# Shaping a minibinder against a four-helix bundle

The target is a four-helix bundle protein. Its binding site runs along neighbouring helices, where aromatic and small nonpolar side chains lie among charged ones. Every structure and outcome here is computed rather than measured, so each verdict on binding is a prediction from a modelled interface.

Target sequence: MSINSYRDILVWQQAMELVTAIYKSTETWPREEIYGLTSQIRRAAVSIPANIAEGYGRDTRGAYQQFLRIAQGSLKEMETHLLIAEQLGFIAKERAEPIMAMGESIGKLLRLLIRKLSET

Starting minibinder, 71 residues: QSFFSKKPKESDWKEYREEFRKELEAYLKEQEEKGRTSPAVSFARIALSQIDKLSDARVWVAAQIFQKLTQ

Structure prediction before any mutation:
Amino acid sequence: MSINSYRDILVWQQAMELVTAIYKSTETWPREEIYGLTSQIRRAAVSIPANIAEGYGRDTRGAYQQFLRIAQGSLKEMETHLLIAEQLGFIAKERAEPIMAMGESIGKLLRLLIRKLSET
Amino acid sequence: QSFFSKKPKESDWKEYREEFRKELEAYLKEQEEKGRTSPAVSFARIALSQIDKLSDARVWVAAQIFQKLTQ
């Protein structure tokens, strides 16, 4: 069985970098958002690498694929929260753009992996 | 051999989780005594509150995130 694709490792590593970027960029957001948007975007970001790692340890392609689809949902949730934060002025467009670019790269890798797992 | 090259071996997961818990507790105690807040403190609080409900893989991911935030 061919298992250790470079893409599986790469998407996880990029997701880990995304989490770090989100935690650092949200440090200065308004304190009243600690239990609001800050907590929601941080949770969504952490969920991405967590689901990739959870699925990678599964013994079937279908189980792995389901975890990757959960990671996709979390990525879209994180991106939506980032756009809201930009609209509210919590993050400048110039600071949000690199984070969105990381998300785009992760999204492409997730789609490729999911398609590969559907092709037996 | 191991998923993501630095994962604990299966026989070590219980010890790994307990060591991570102790690390989080010590870190939070030190930071809170100094009145400090940071992304790492925020993450550590959440990780500690959920550590018993996380799968082994998620504990390992949490530990990797914590290390990155404290560098």

The binder's third helix lies along the site, reaching from target E54 to target Y23. Its second helix meets target Y23 and E27, and its N-terminal loop touches target A53. Each round makes one mutation in the best design so far and is judged against that design.

## The nonpolar centre and its rim

Binder I65, on the third helix, nestles against target M16, V19 and V46. What happens when I65F puts an aromatic ring there?

Result: The variant underperforms in silico by a wide margin. It cannot be placed reliably on the target, so its contacts are unknown. Probably this nonpolar patch suits a branched aliphatic chain and lacks room for a rigid ring.

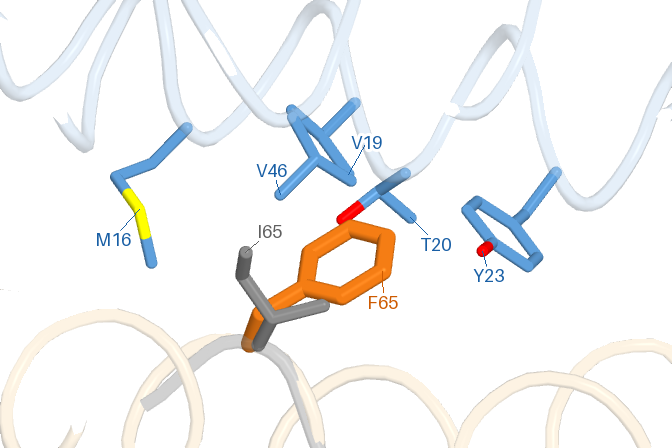
Binder I65F, laid onto the earlier design's pose, with the old side chain gray, the new one orange and target M16, V19, T20, Y23 and V46 blue. These views use one predicted model apiece and draw its polar contacts as dashes; the discussion ignores those that don't recur across predictions.

One turn along, binder K68 leans on target M16 and forms a salt bridge with target E17. How does the purely nonpolar K68I compare?

Result: K68I is expected to reduce affinity, and its bound arrangement is uncertain. Lysine offers both a hydrocarbon stem and a charged tip, and isoleucine's inability to pair with the glutamate is the likely cost.

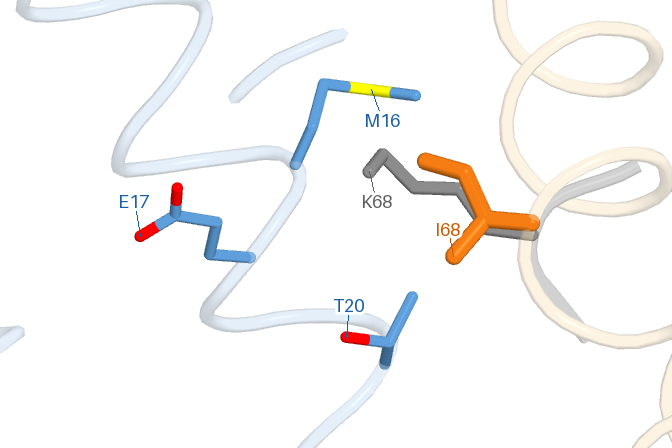
Binder K68I beside target M16, E17 and T20.

## The periphery

Binder I46, on the second helix, only grazes target Y23. Does making it polar with I46Q matter?

Result: I46Q outperforms the starting design in silico and is carried forward. The glutamine has no lasting target contact. Elsewhere, binder A57 now rests against target E54, while binder R58 loses its hydrogen bond to target N51. A polar group may suit this marginal position, but the contacts do not clearly explain the gain.

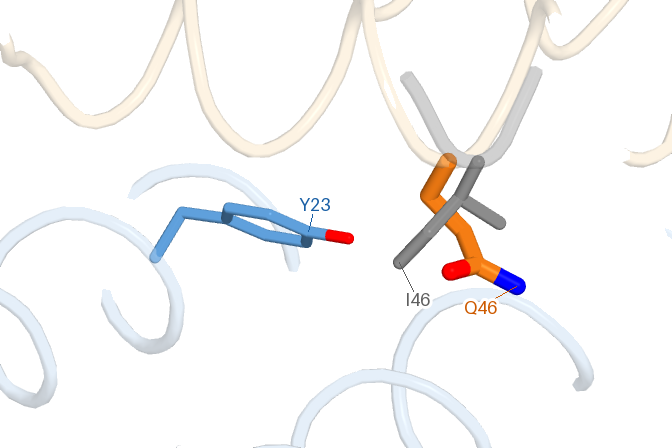
Binder I46Q near target Y23.

At the tip of the N-terminal loop, binder Q1 just brushes target Q13. What does Q1H do to the design that now carries I46Q?

Result: Predicted affinity is essentially unchanged, and glutamine stays. The histidine finds no stable partner, as might be expected at a chain end. Binder R58 regains its hydrogen bond to target N51 without evident benefit.

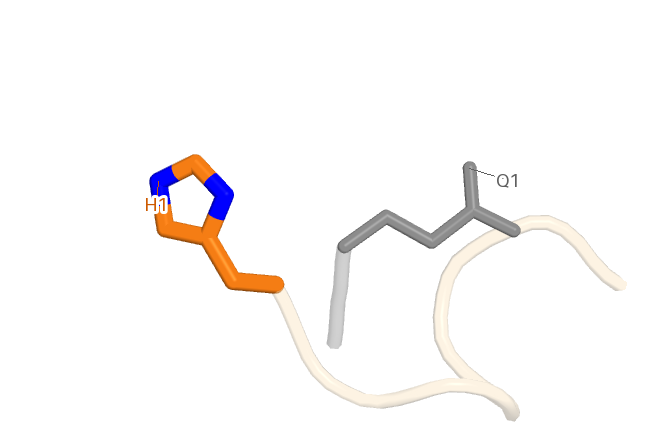
Binder Q1H, with the old binder laid onto the new pose and no target residue near enough to draw.

## Around target E54 and the aromatic side chains

Binder R58, early in the third helix, lies across target A50 and makes a salt bridge with target E54. What follows when R58Q substitutes a neutral amide?

Result: A large drop in affinity is expected. Glutamine hardly reaches either partner, and packing is lost between binder F4 and target A53 and between binder K68 and target M16. Binder Q46 gains a hydrogen bond to target Y23, apparently a poor exchange for arginine's reach and charge.

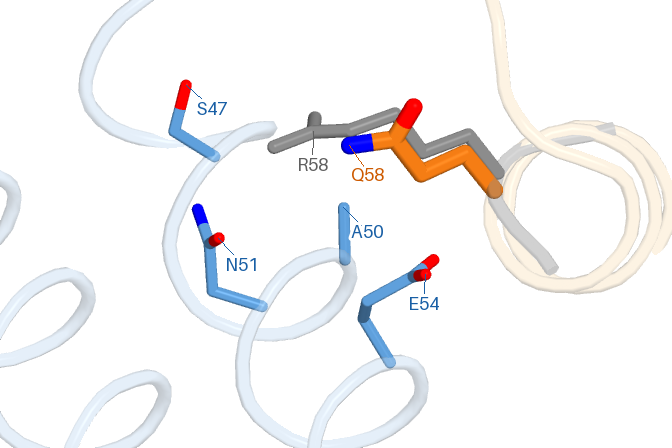
Binder R58Q with target S47, A50, N51 and E54.

On the second helix, binder F43 presses against target Y23. F43I keeps the position nonpolar but removes the ring. How does it fare?

Result: In silico, it badly underperforms the best design so far. Isoleucine still touches target Y23, which also gains packing from binder S42 and a hydrogen bond from binder Q46, while binder F4 leaves target A53. The pairing of two aromatic rings seems to supply something these contacts cannot.

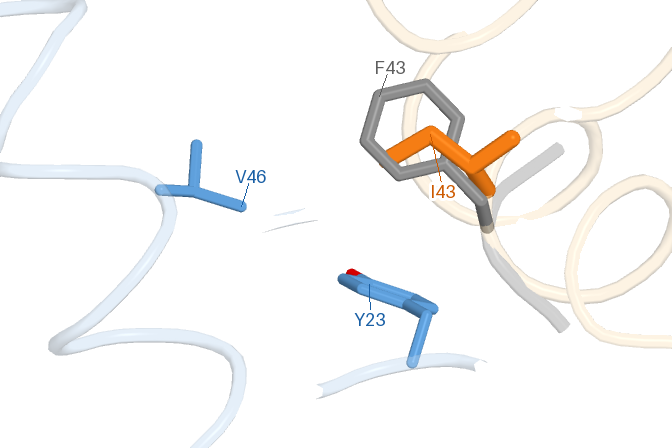
Binder F43I with target Y23 and V46.

Return to binder R58, with its packing against target A50 and its salt bridge to target E54. What about R58Y, which is uncharged but large?

Result: R58Y is expected to reduce affinity, though less severely than R58Q. Tyrosine keeps the packing and loses the salt bridge, which suggests that both count. Binder F4 also shifts from target A53 to target I9, replacing binder F3 there, and binder Q46 hydrogen-bonds to target Y23.

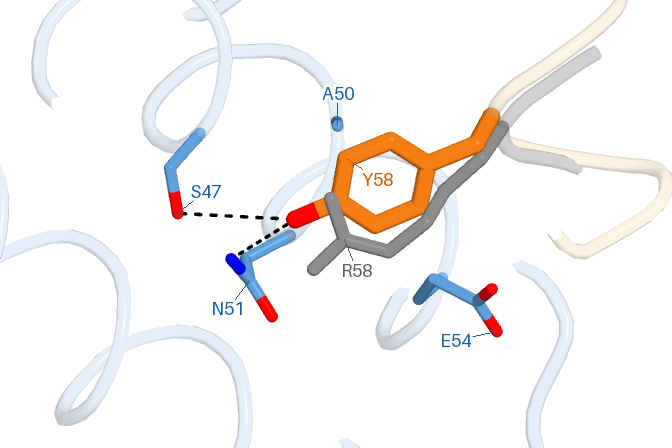
Binder R58Y among target S47, A50, N51 and E54.

Binder Q64, midway along the third helix, sits against target W12. What comes of giving that tryptophan a nonpolar neighbour through Q64I?

Result: This variant underperforms in silico. Isoleucine touches both W12 and M16 of the target, and binder V61 now reaches that methionine too. The contacts do not explain the loss, a reminder that extra nonpolar contact need not improve a design.

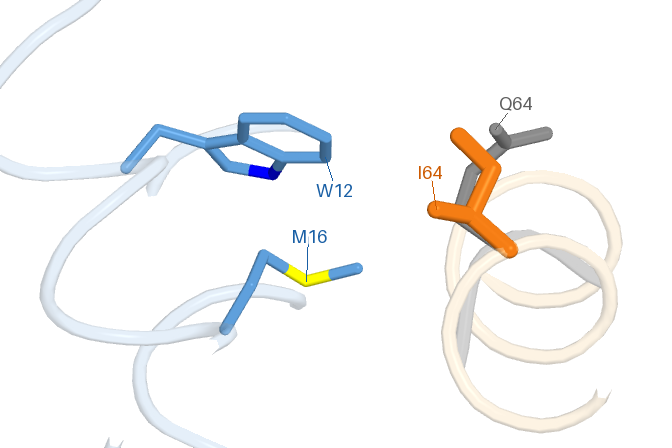
Binder Q64I against target W12 and M16.

Binder A57, near the start of the third helix, touches target E54. How does the longer, acidic side chain of A57E do?

Result: The mutation is expected to lower affinity. The glutamate still meets target E54, bringing two negative charges together, and repulsion is the likely penalty. Binder S55 loses its hydrogen bond to that residue, and binder V61 and L69 part from target P49 and Y23 respectively, although binder K68 adds packing against target E17.

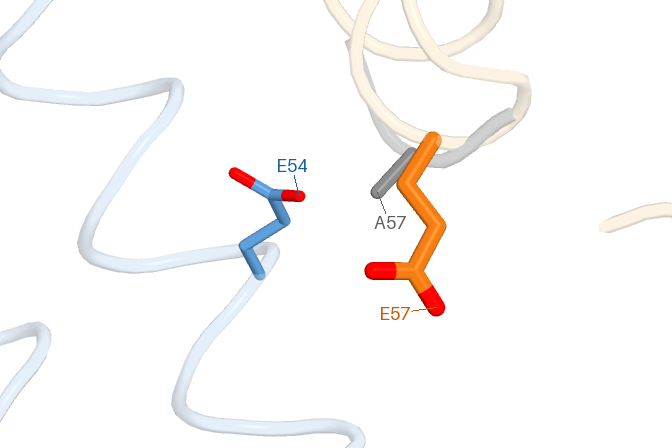
Binder A57E next to target E54.

## The edge around target Y23 and E27

Binder P39, near the start of the second helix, tucks against target Y23, K24 and E27. What if P39L replaces its compact ring with leucine?

Result: P39L underperforms heavily in silico. No dependable model of the complex emerges. The leucine may be too bulky for a place where the two proteins approach closely.

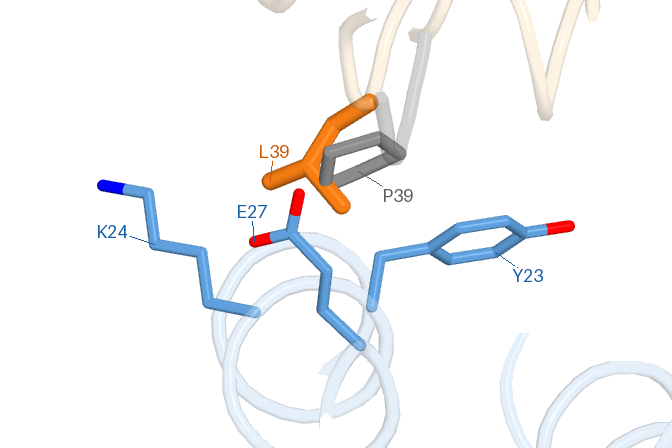
Binder P39L with target Y23, K24 and E27.

In the loop just before that helix, binder T37 has no consistent contact with the target. Does the long, positive side chain of T37R change anything?

Result: The two designs perform about equally in silico, so threonine remains. The arginine comes near target R31, a like charge, at no clear cost, perhaps because a loop side chain can turn toward solvent.

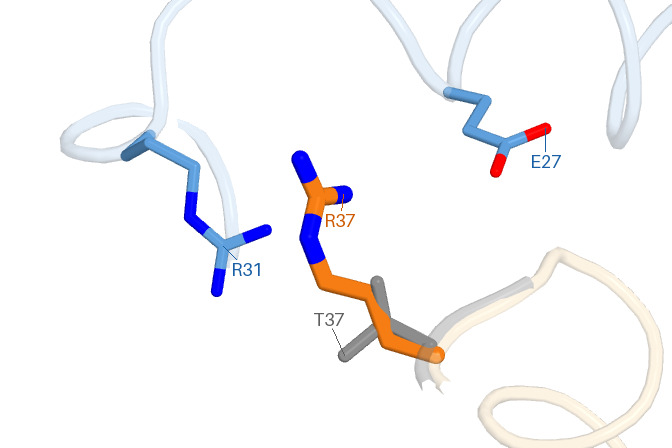
Binder T37R near target E27 and R31.

Binder P39 has an aromatic neighbour in target Y23, alongside target K24 and E27. How does P39F, which offers a second aromatic ring, turn out?

Result: It is expected to reduce affinity sharply. As with leucine, the binder's position on the target is left unresolved. Crowding plausibly outweighs any attraction between the rings.

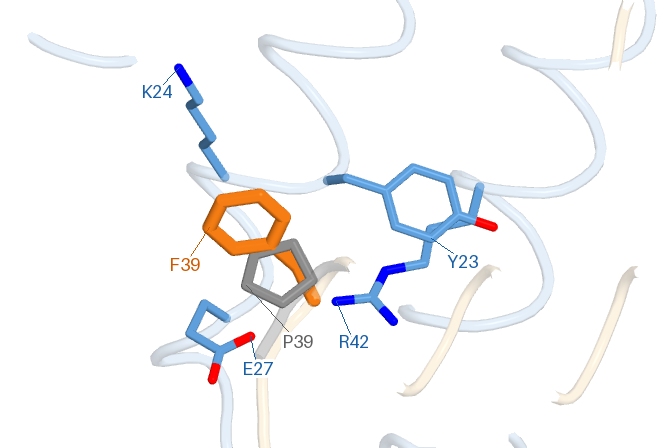
Binder P39F with target Y23, K24, E27 and R42.

## The two ends of the site

Binder L69, late in the third helix, fits against target T20 and Y23. What is the effect of L69Y, which brings a ring and a hydroxyl?

Result: The variant greatly underperforms the best design so far in silico, and it yields no trustworthy bound structure. A long, flat tyrosine probably mismatches a space that suits leucine's short fork.

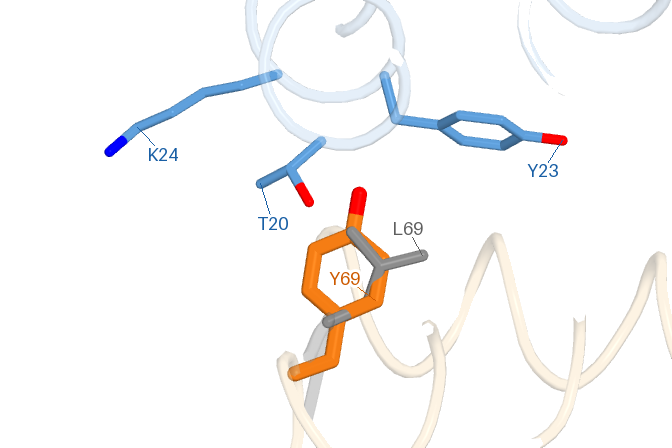
Binder L69Y beside target T20, Y23 and K24.

At the other end of that helix, binder R58 covers target A50 and pairs with target E54. What does reversing its charge with R58E do?

Result: Affinity is expected to fall steeply. The modelling settles on no convincing pose, but glutamate would presumably turn an attraction to target E54 into repulsion. That fits the losses with glutamine and tyrosine, which also lack the positive charge.

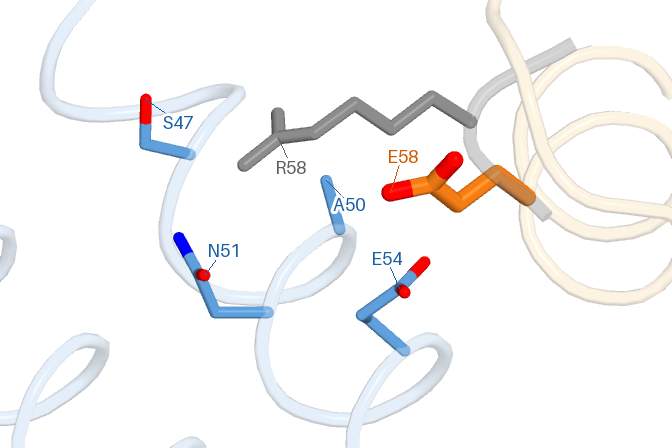
Binder R58E with target S47, A50, N51 and E54.

Consider binder P39 again, set against target Y23, K24 and E27. Where does P39A, with only a methyl group, stand?

Result: It is roughly level in silico, and proline is retained. Alanine keeps the same neighbours and adds a backbone hydrogen bond to target E27, possible because it has the amide hydrogen that proline lacks. Binder F3 loses touch with target I9. Small size, more than proline's ring, appears to be what matters here.

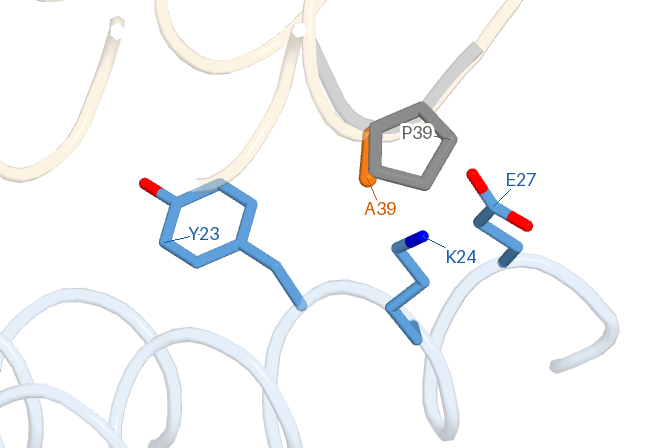
Binder P39A against target Y23, K24 and E27.

Binder L69 rests on target T20 and Y23. How does L69M compare, given that methionine is also nonpolar and similar in volume?

Result: L69M is expected to reduce affinity greatly. Methionine keeps both partners and binder K68 gains packing against target E17, but binder F4 slips off target A53 and binder S55 loses its hydrogen bond to target E54. Taken with L69Y, this suggests that leucine's particular shape helps seat the whole binder.

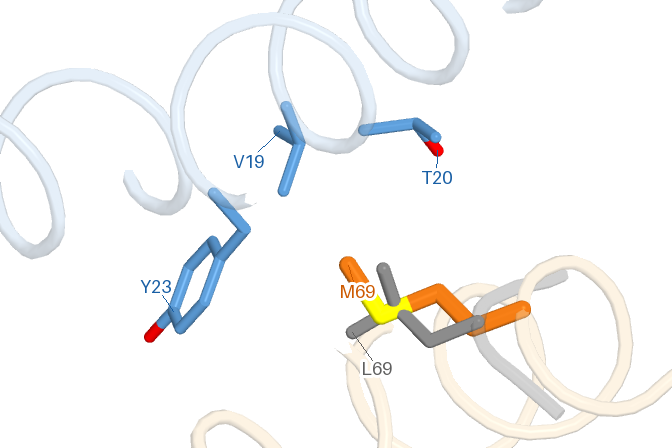
Binder L69M with target V19, T20 and Y23.

Binder A57 meets target E54 with a lone methyl group. What happens when A57V enlarges it without adding charge?

Result: A57V is expected to enhance affinity, and it joins I46Q in the best design so far. Valine stays against target E54 and also reaches target A53. It likely fills a little more space while avoiding the repulsion that glutamate brings.

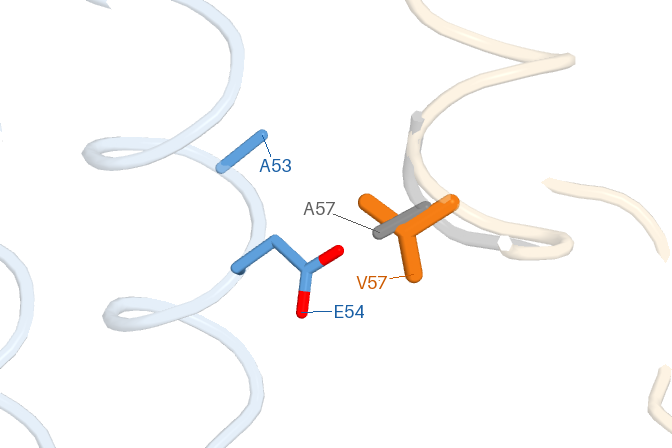
Binder A57V against target A53 and E54.

In this updated design, binder P39 still contacts target Y23, K24 and E27. What of P39W, whose broad ring can also donate a hydrogen bond?

Result: P39W underperforms by a large margin in silico. Tryptophan keeps those contacts and hydrogen-bonds to target E27, while binder K68 loses its packing against target T20. The local contacts alone do not explain the loss, but strain from bulk would fit the results with leucine, phenylalanine and alanine.

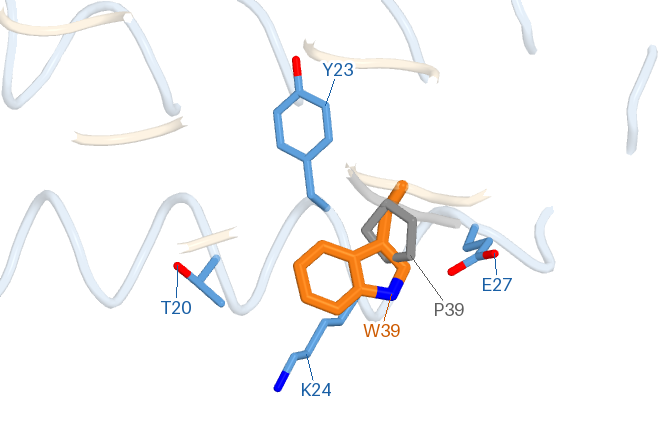
Binder P39W with target T20, Y23, K24 and E27.

## The whole interface

The best design overall carries I46Q and A57V. It far outperforms the starting design in silico, and its interface is predicted with confidence.

Final sequence: QSFFSKKPKESDWKEYREEFRKELEAYLKEQEEKGRTSPAVSFARQALSQIDKLSDVRVWVAAQIFQKLTQ

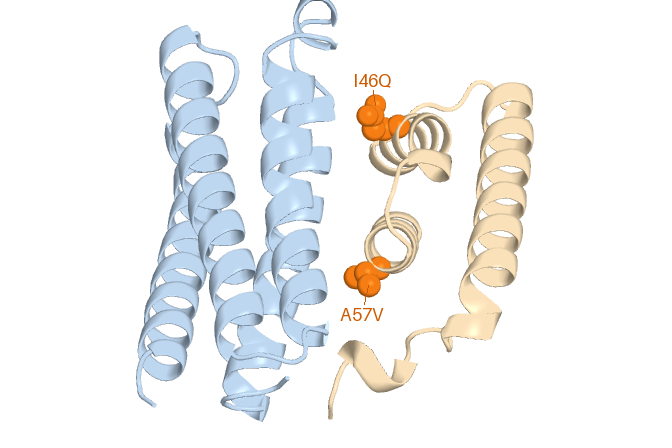
The final complex, with the target pale blue, the binder pale orange and the side chains changed by I46Q and A57V as orange spheres.

So what does this target want from a binder? Along the binder's third helix, the predictions favor branched aliphatic side chains: I65 against target M16, V19 and V46, L69 against target T20 and Y23, and V57 against target A53 and E54. They also favor long, positive side chains that both pack and form salt bridges, with binder R58 facing target E54 and binder K68 facing target E17. Target W12 is covered by binder F3, W60 and Q64, where glutamine is preferred to isoleucine.

On the binder's second helix, the predictions favor aromatic F43 against target Y23, a small proline or alanine at position 39, and glutamine over isoleucine at position 46. Binder S2, F4, S42, S55 and V61 complete the modelled interface, though no round varies them, and the mutations at binder positions 1 and 37 make little difference.

The predictions disfavor bulk at binder position 39, aromatic rings at 65 and 69, methionine at 69, and isoleucine in place of the ring at 43. They also disfavor giving up either salt bridge or placing an acidic side chain beside target E54.